Substitutions in a minibinder against a DUF4407 protein

The target was a DUF4407 domain-containing protein from Microbacterium: MALDTLNTEINTLRDAAASEIRKYQADREAAKTNPNLSPAGKEAVLQDSHKEVQGALDVLRAKESAAINTKLESLERNLHTRLGDNGSDILAMRDAEERADGLKDQNDALRAFTRAARTQDKSLAYAIIRRANEMGWGLVIDAASESYPAAGEALRDIRNLTRFRDDITQVLAREMAYSIGRGPSSY

The starting design was an 86-residue minibinder: MSDALKEVEEYFKDNEEIVKILEELAKHYDFDLIPYPHSLVFKFKDKKGKENPLWLRAPSPEFSEEETEEKIELALKLIKKYLEEQ

Predicted starting complex, target first:
Amino acid sequence: MALDTLNTEINTLRDAAASEIRKYQADREAAKTNPNLSPAGKEAVLQDSHKEVQGALDVLRAKESAAINTKLESLERNLHTRLGDNGSDILAMRDAEERADGLKDQNDALRAFTRAARTQDKSLAYAIIRRANEMGWGLVIDAASESYPAAGEALRDIRNLTRFRDDITQVLAREMAYSIGRGPSSY
Amino acid sequence: MSDALKEVEEYFKDNEEIVKILEELAKHYDFDLIPYPHSLVFKFKDKKGKENPLWLRAPSPEFSEEETEEKIELALKLIKKYLEEQ
């Protein structure tokens, strides 16, 4: 995939998260066996450790989310260039985005995209592609790859990264990677 | 005849939260469970009923049995929230 740098960054963040989780596990075990702590002292130490580690995990989760979104913005700019539209008319782009946001049905979006591509309305074509990626309308993305072969790699990368961000299996995997579960007050 | 839902509920019978979430999901959604000693695979159909996203929950070697159960509980809560919001 052309996302190798992002994948490396995410793996680094996930490794750091695993290290933080190991820290909490060690603190939890040490508190259980510490004869110098009262039960209230054990609870307080574990609450502090849980808060500190979950706070660190939340920072790492935010870094992953930011890296994904920054890469998507970069890929979208690249797509825009590969469509041959440098977006010189801001009003046309805003109008195109509003029209694309009104599309609720993949078949309507496919018809609108086909028309936009045929008439070389690249601001609208781009806006419809963005809407299609958001909605998971694969027929529109396939049509875009056919209409704009030079954009095919960018279209594929945007689709793959959007699925990585938003698909439920990926959302769950991310939440699990950056969570230590219930705190001590769950006793 | 064995019911995969009943087998998973029996395995987690001491965790009332997991059982409650599974029963709630079963009332409103069509899904399959594949229980393994160290993981739970949850397969469901989206709102259109045509796709069945596959995901696998594998235990981390870094977690105890209790921490793994806590992670499964968290995952099921997130699935319930996801399905209710879609």

The site combined a hydrophobic helical surface (Ile168, Leu172, Met176), the following loop bearing Ile180 and Arg182, and another helix presenting Ile21, Arg22, Gln25 and Arg28. The binder met it mainly with its third helix. All structures and binding outcomes here were computed, and none came from experiment. The starting design served as the initial running best.

The first design combined E62L and E70R. The binder's loop residue Glu62 had formed a salt bridge with target Arg22, while Glu70 in helix 3 had grazed Arg28, Ile180 and Arg182. Predicted binding was reduced, and no reliable pose emerged. Losing a salt bridge and placing a positive charge near target arginines could both have contributed.

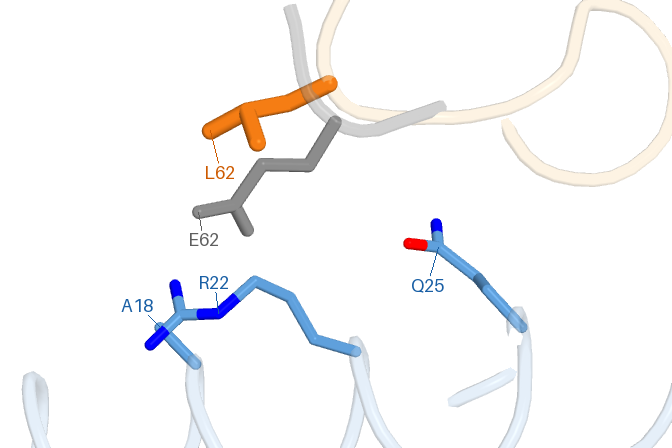
E62L is overlaid on the earlier pose near target Ala18, Arg22 and Gln25, with the old side chain gray, the new one orange and target residues blue. These views use one predicted model apiece and draw its polar contacts as dashes; the text goes by what most predictions agree on, which may be fewer bonds.

The next design paired E67D with L74K in helix 3. Glu67 had made a hydrogen bond to target Gln25 and a salt bridge to Arg28, and Leu74 had rested against Met176. The pair came out behind in the prediction, with its placement uncertain. Aspartate may have been too short to reach, and lysine probably suited the methionine poorly.

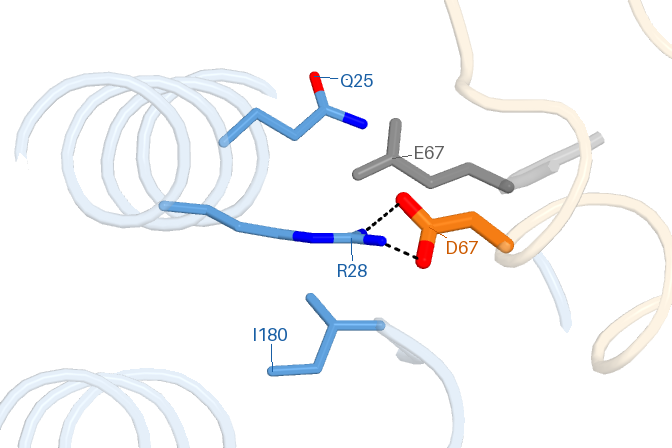
E67D is shown with target Gln25, Arg28 and Ile180.

L54T and E70M replaced Leu54 in strand 3, which had brushed target Thr169, and the glutamate near target Arg28 and Arg182. This design was predicted to bind more weakly and had no dependable pose. Either a smaller, more polar strand residue or the loss of negative charge might have been responsible.

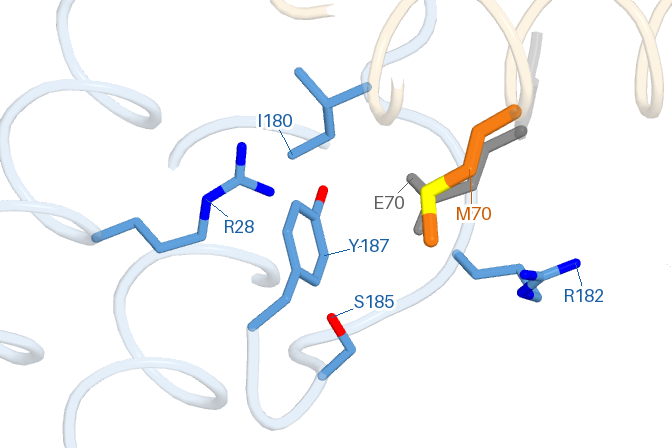
E70M is shown with target residues including Arg28, Ile180 and Arg182.

F63Y came with A75P. The binder's loop residue Phe63 had lain against target Ile21 and Gln25, and Ala75 had lightly touched Leu172 and Met176. The design was inferior by the score, with no well-defined complex. Proline probably disturbed helix 3, although the added tyrosine hydroxyl could not be excluded as a cause.

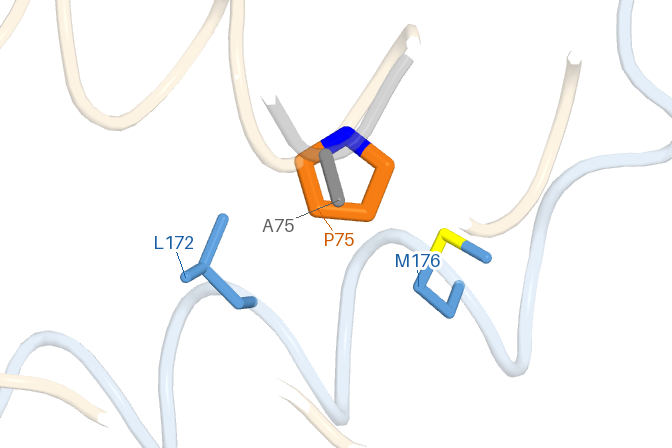
A75P is overlaid on the earlier pose beside target Leu172 and Met176.

L78P alone replaced a helix 3 leucine that had packed against target Leu172 and Glu175. Predicted binding fell, and the binder could not be placed reliably. Proline lacks the amide hydrogen that helical hydrogen bonding requires, so it likely cost both packing and helix stability.

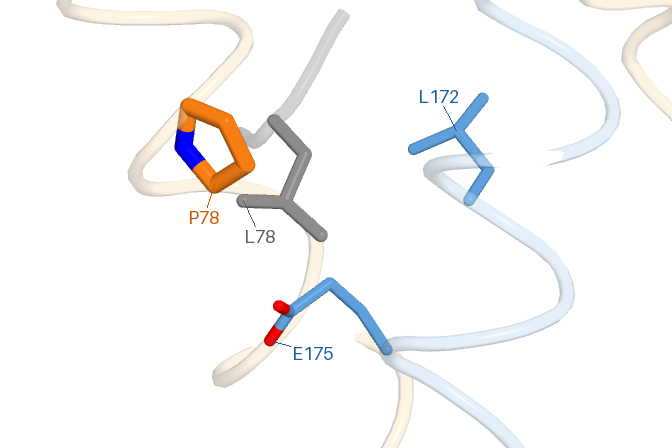
L78P is overlaid on the earlier pose beside target Leu172 and Glu175.

I79F put an aromatic ring where the binder's Ile79 had touched target Leu172. It came out behind in the prediction. No trustworthy contacts were available, but since phenylalanine is also hydrophobic, size or shape was the likelier problem.

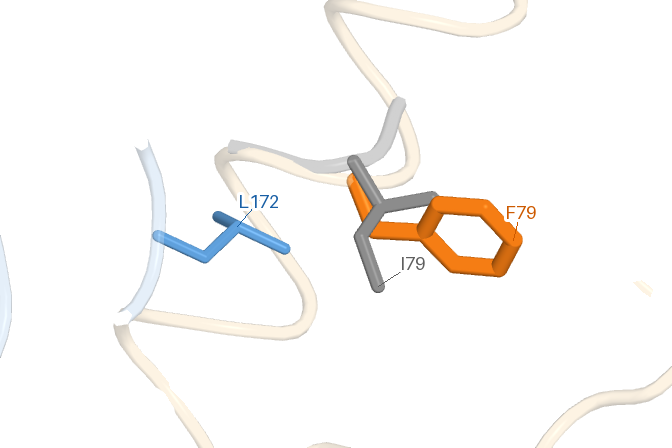
I79F is shown beside target Leu172.

I79Y replaced the same isoleucine, next to target Leu172, with tyrosine. Predicted binding was again reduced and the pose uncertain. Together, the two results suggested that this position accommodated a branched aliphatic side chain better than a large flat ring.

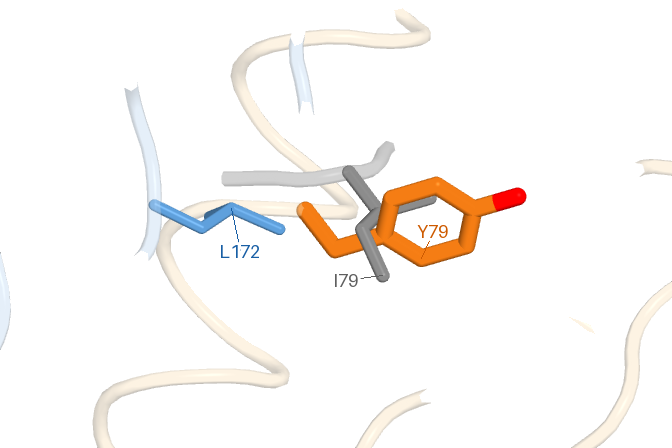
I79Y is shown beside target Leu172.

L54S and E70R changed the binder residues that had skimmed target Thr169 and the patch around Arg28, respectively. The design was inferior by the score and lacked a reliable pose. Charge repulsion was plausible, as was lost hydrophobic bulk at position 54, but the pairing did not separate them.

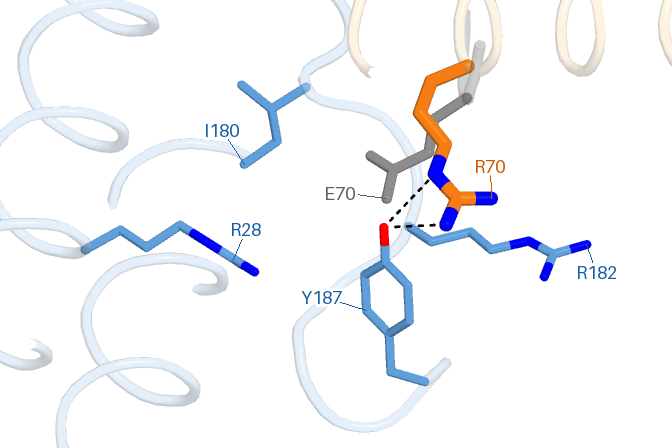
E70R is shown with target Arg28, Ile180, Arg182 and Tyr187.

L78N exchanged the leucine against target Leu172 and Glu175 for a small polar amide. The binder was predicted to bind more weakly, with no clear placement. Like proline, asparagine is less hydrophobic and less favorable in a helix than leucine, so either property might have explained both results.

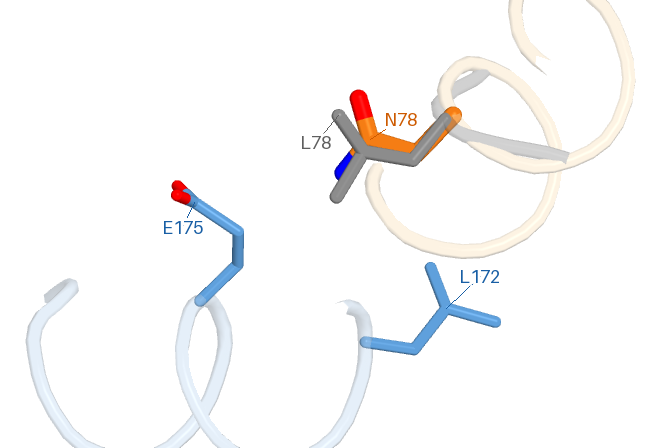
L78N is overlaid on the earlier pose beside target Leu172 and Glu175.

P53S was combined with K71M. Pro53 in strand 3 had made no lasting target contact, while Lys71 in helix 3 had leaned on target Met176 and hydrogen-bonded to the backbone of Met176 and Ser179. Predicted binding was greatly improved, and this design became the running best. Met71 packed against target Met176 and Ile180, Ser53 had no steady partner, and the binder's Glu62 lost its salt bridge to Arg22. Methionine plausibly covered this nonpolar patch without the cost of burying a charge, but removing proline might also have helped the strand, so neither substitution could take sole credit.

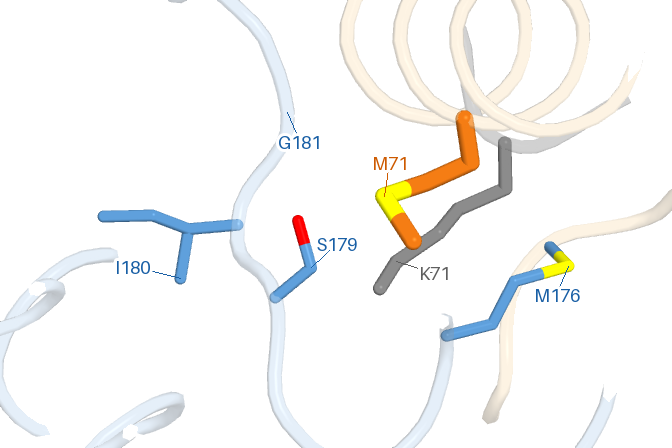
K71M is shown with target Met176, Ser179, Ile180 and Gly181.

On this background came E62D and Y82P. Glu62 now only grazed target Arg22 and Gln25, while Tyr82 in helix 3 rested on Ile168. The design came out far behind in the prediction, without a credible pose. Proline may have disrupted the helix and its Ile168 contact, though the aspartate's share was unknown.

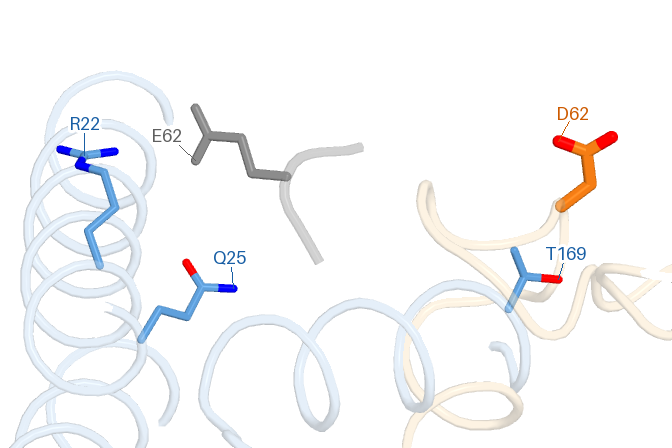
E62D is overlaid on the earlier pose with target Arg22, Gln25 and Thr169.

F63Q removed the binder's ring that had lain against target Ile21. Predicted binding was sharply reduced. Gln63 found no steady partner, and the binder also lost the packing of Leu54 on target Ile168 and the salt bridge from Glu66 to Arg28. The phenylalanine appeared to anchor its loop and help position the wider interface.

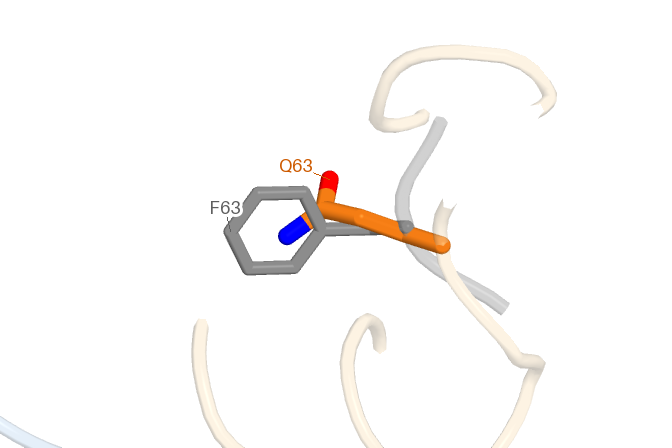
F63Q is shown with the old binder laid onto the new pose and no target residue near enough to draw.

L74Y enlarged a helix 3 residue that, in the running best, only brushed target Ser179. It was inferior by the score. Tyr74 hydrogen-bonded to target Glu175 and packed against Ser179, but the binder's Glu66 lost its bridge to Arg28. The larger ring may have shifted the binder at a cost its new contacts did not repay.

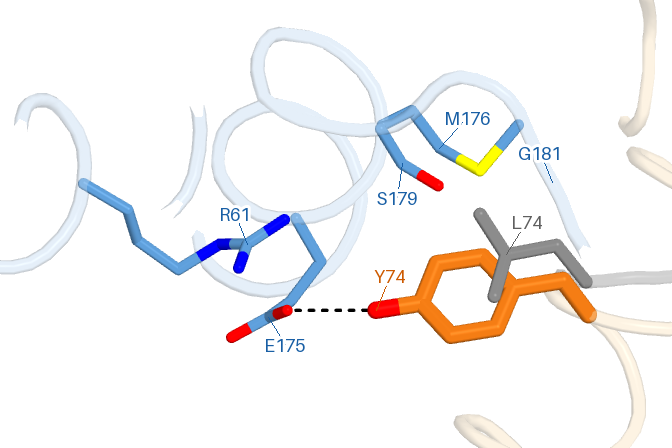
L74Y is shown with target residues including Glu175, Met176 and Ser179.

K48Q and E73I followed. The binder's loop residue Lys48 had hydrogen-bonded to the backbone of target Glu134, and Glu73 in helix 3 had packed and formed a salt bridge with Arg182. Predicted binding was essentially unchanged, and the substitutions were not kept. Gln48 made no steady contact and Ile73 scarcely reached Arg182, but that arginine gained a salt bridge from binder Glu17 and packing from Glu70. Target Arg28 traded its bridges to Glu66 and Glu70 for a hydrogen bond to the Glu62 backbone, and binder Ala75 left Met176. Gains and losses apparently balanced.

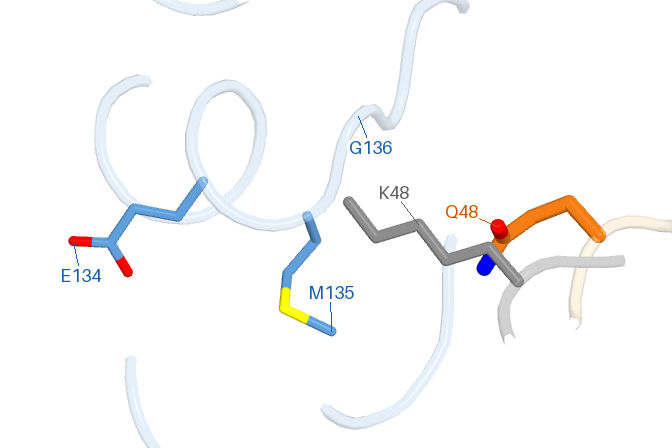
K48Q is shown with target Glu134, Met135 and Gly136.

L54N altered the strand leucine, which in the running best lay against target Ile168 and Thr169. The design was predicted to bind far more weakly. Asn54 hydrogen-bonded to Thr169 and touched Leu172, and binder Glu70 gained packing on Arg182. However, Glu66 and Glu70 lost their bridges to target Arg28, and Ala75 its contact with Met176. A polar group probably suited this surface poorly, consistent with the earlier threonine and serine designs.

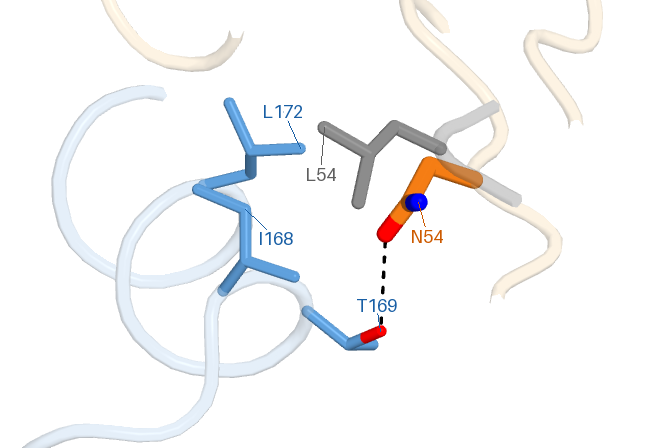
L54N is shown with target Ile168, Thr169 and Leu172.

E67F replaced a helix 3 glutamate that had formed a salt bridge with target Arg28. It came out ahead in the prediction and became the running best. Phe67 nestled against target Ile21, Tyr24, Gln25 and Ile180. Binder Phe44 gained contact with Leu172 and Leu74 with Met176, while Leu54 moved from Ile168 and Thr169 to Ala173, and Leu78 left Leu172. The ring likely filled a largely nonpolar space that neither glutamate nor aspartate could, while binder Glu70 still paired with Arg28.

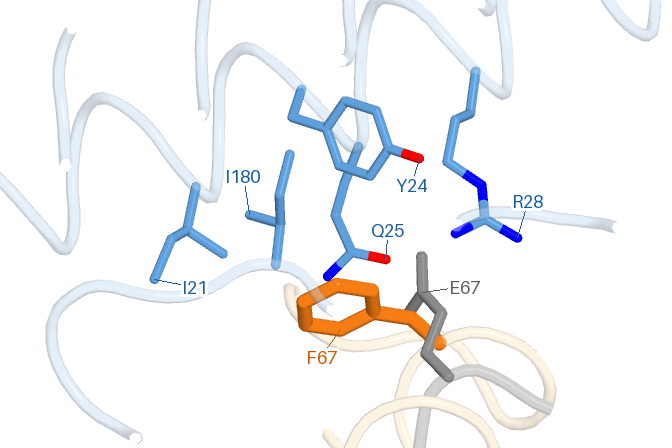
E67F is shown with target Ile21, Tyr24, Gln25, Arg28 and Ile180.

L74Y was then paired with Y82I. Leu74 had packed against target Met176, and Tyr82 against Ile168. Predicted binding was greatly reduced, and no reliable pose remained. Tyrosine at position 74 had already been unfavorable alone, and the shorter isoleucine may have added to the loss.

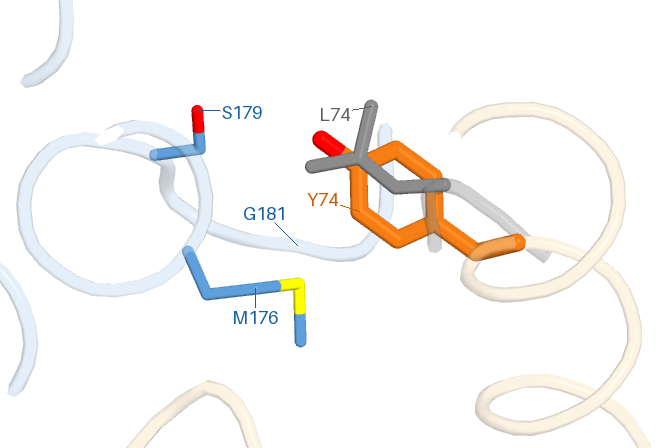
L74Y is shown with target Met176, Ser179 and Gly181.

The best design overall carried P53S, E67F and K71M, and was predicted to bind far more tightly than the starting design: MSDALKEVEEYFKDNEEIVKILEELAKHYDFDLIPYPHSLVFKFKDKKGKENSLWLRAPSPEFSEEFTEEMIELALKLIKKYLEEQ

Its interface was modelled with confidence and included hydrogen bonds from the binder's Ser53 backbone to target Thr169 and from Ser64 to Gln25.

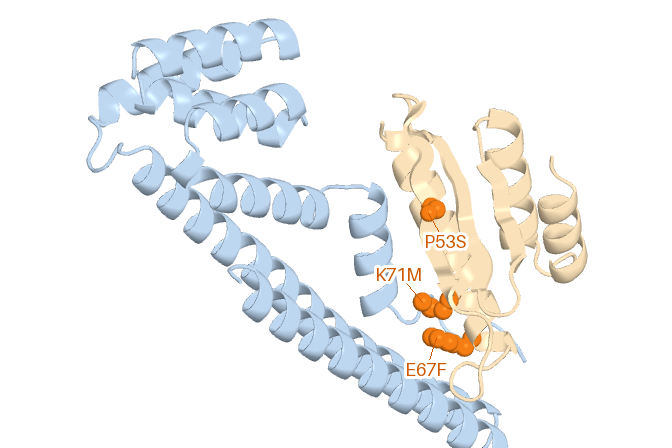
The final complex is shown with the target pale blue, the binder pale orange and the substituted side chains as orange spheres.

For this target, the predictions favored a hydrophobic binder face edged with acidic residues. Phenylalanines at binder positions 63 and 67 covered the region around target Ile21. Methionine at 71, leucines at 74 and 78, and alanine at 75 surrounded target Met176, while Phe44, Leu54 and Tyr82 covered the surface around Ile168 and Leu172. At the rim, glutamates at 66, 70 and 73 paired with target Lys32, Arg28 and Arg182, although Glu73 appeared replaceable. The predictions disfavored polar replacements at 54, 63 and 78, tyrosine at 74 and aromatic rings at 79. Designs that put proline in helix 3 or removed the negative charge at 70 also fell behind, though that evidence came mostly from paired substitutions.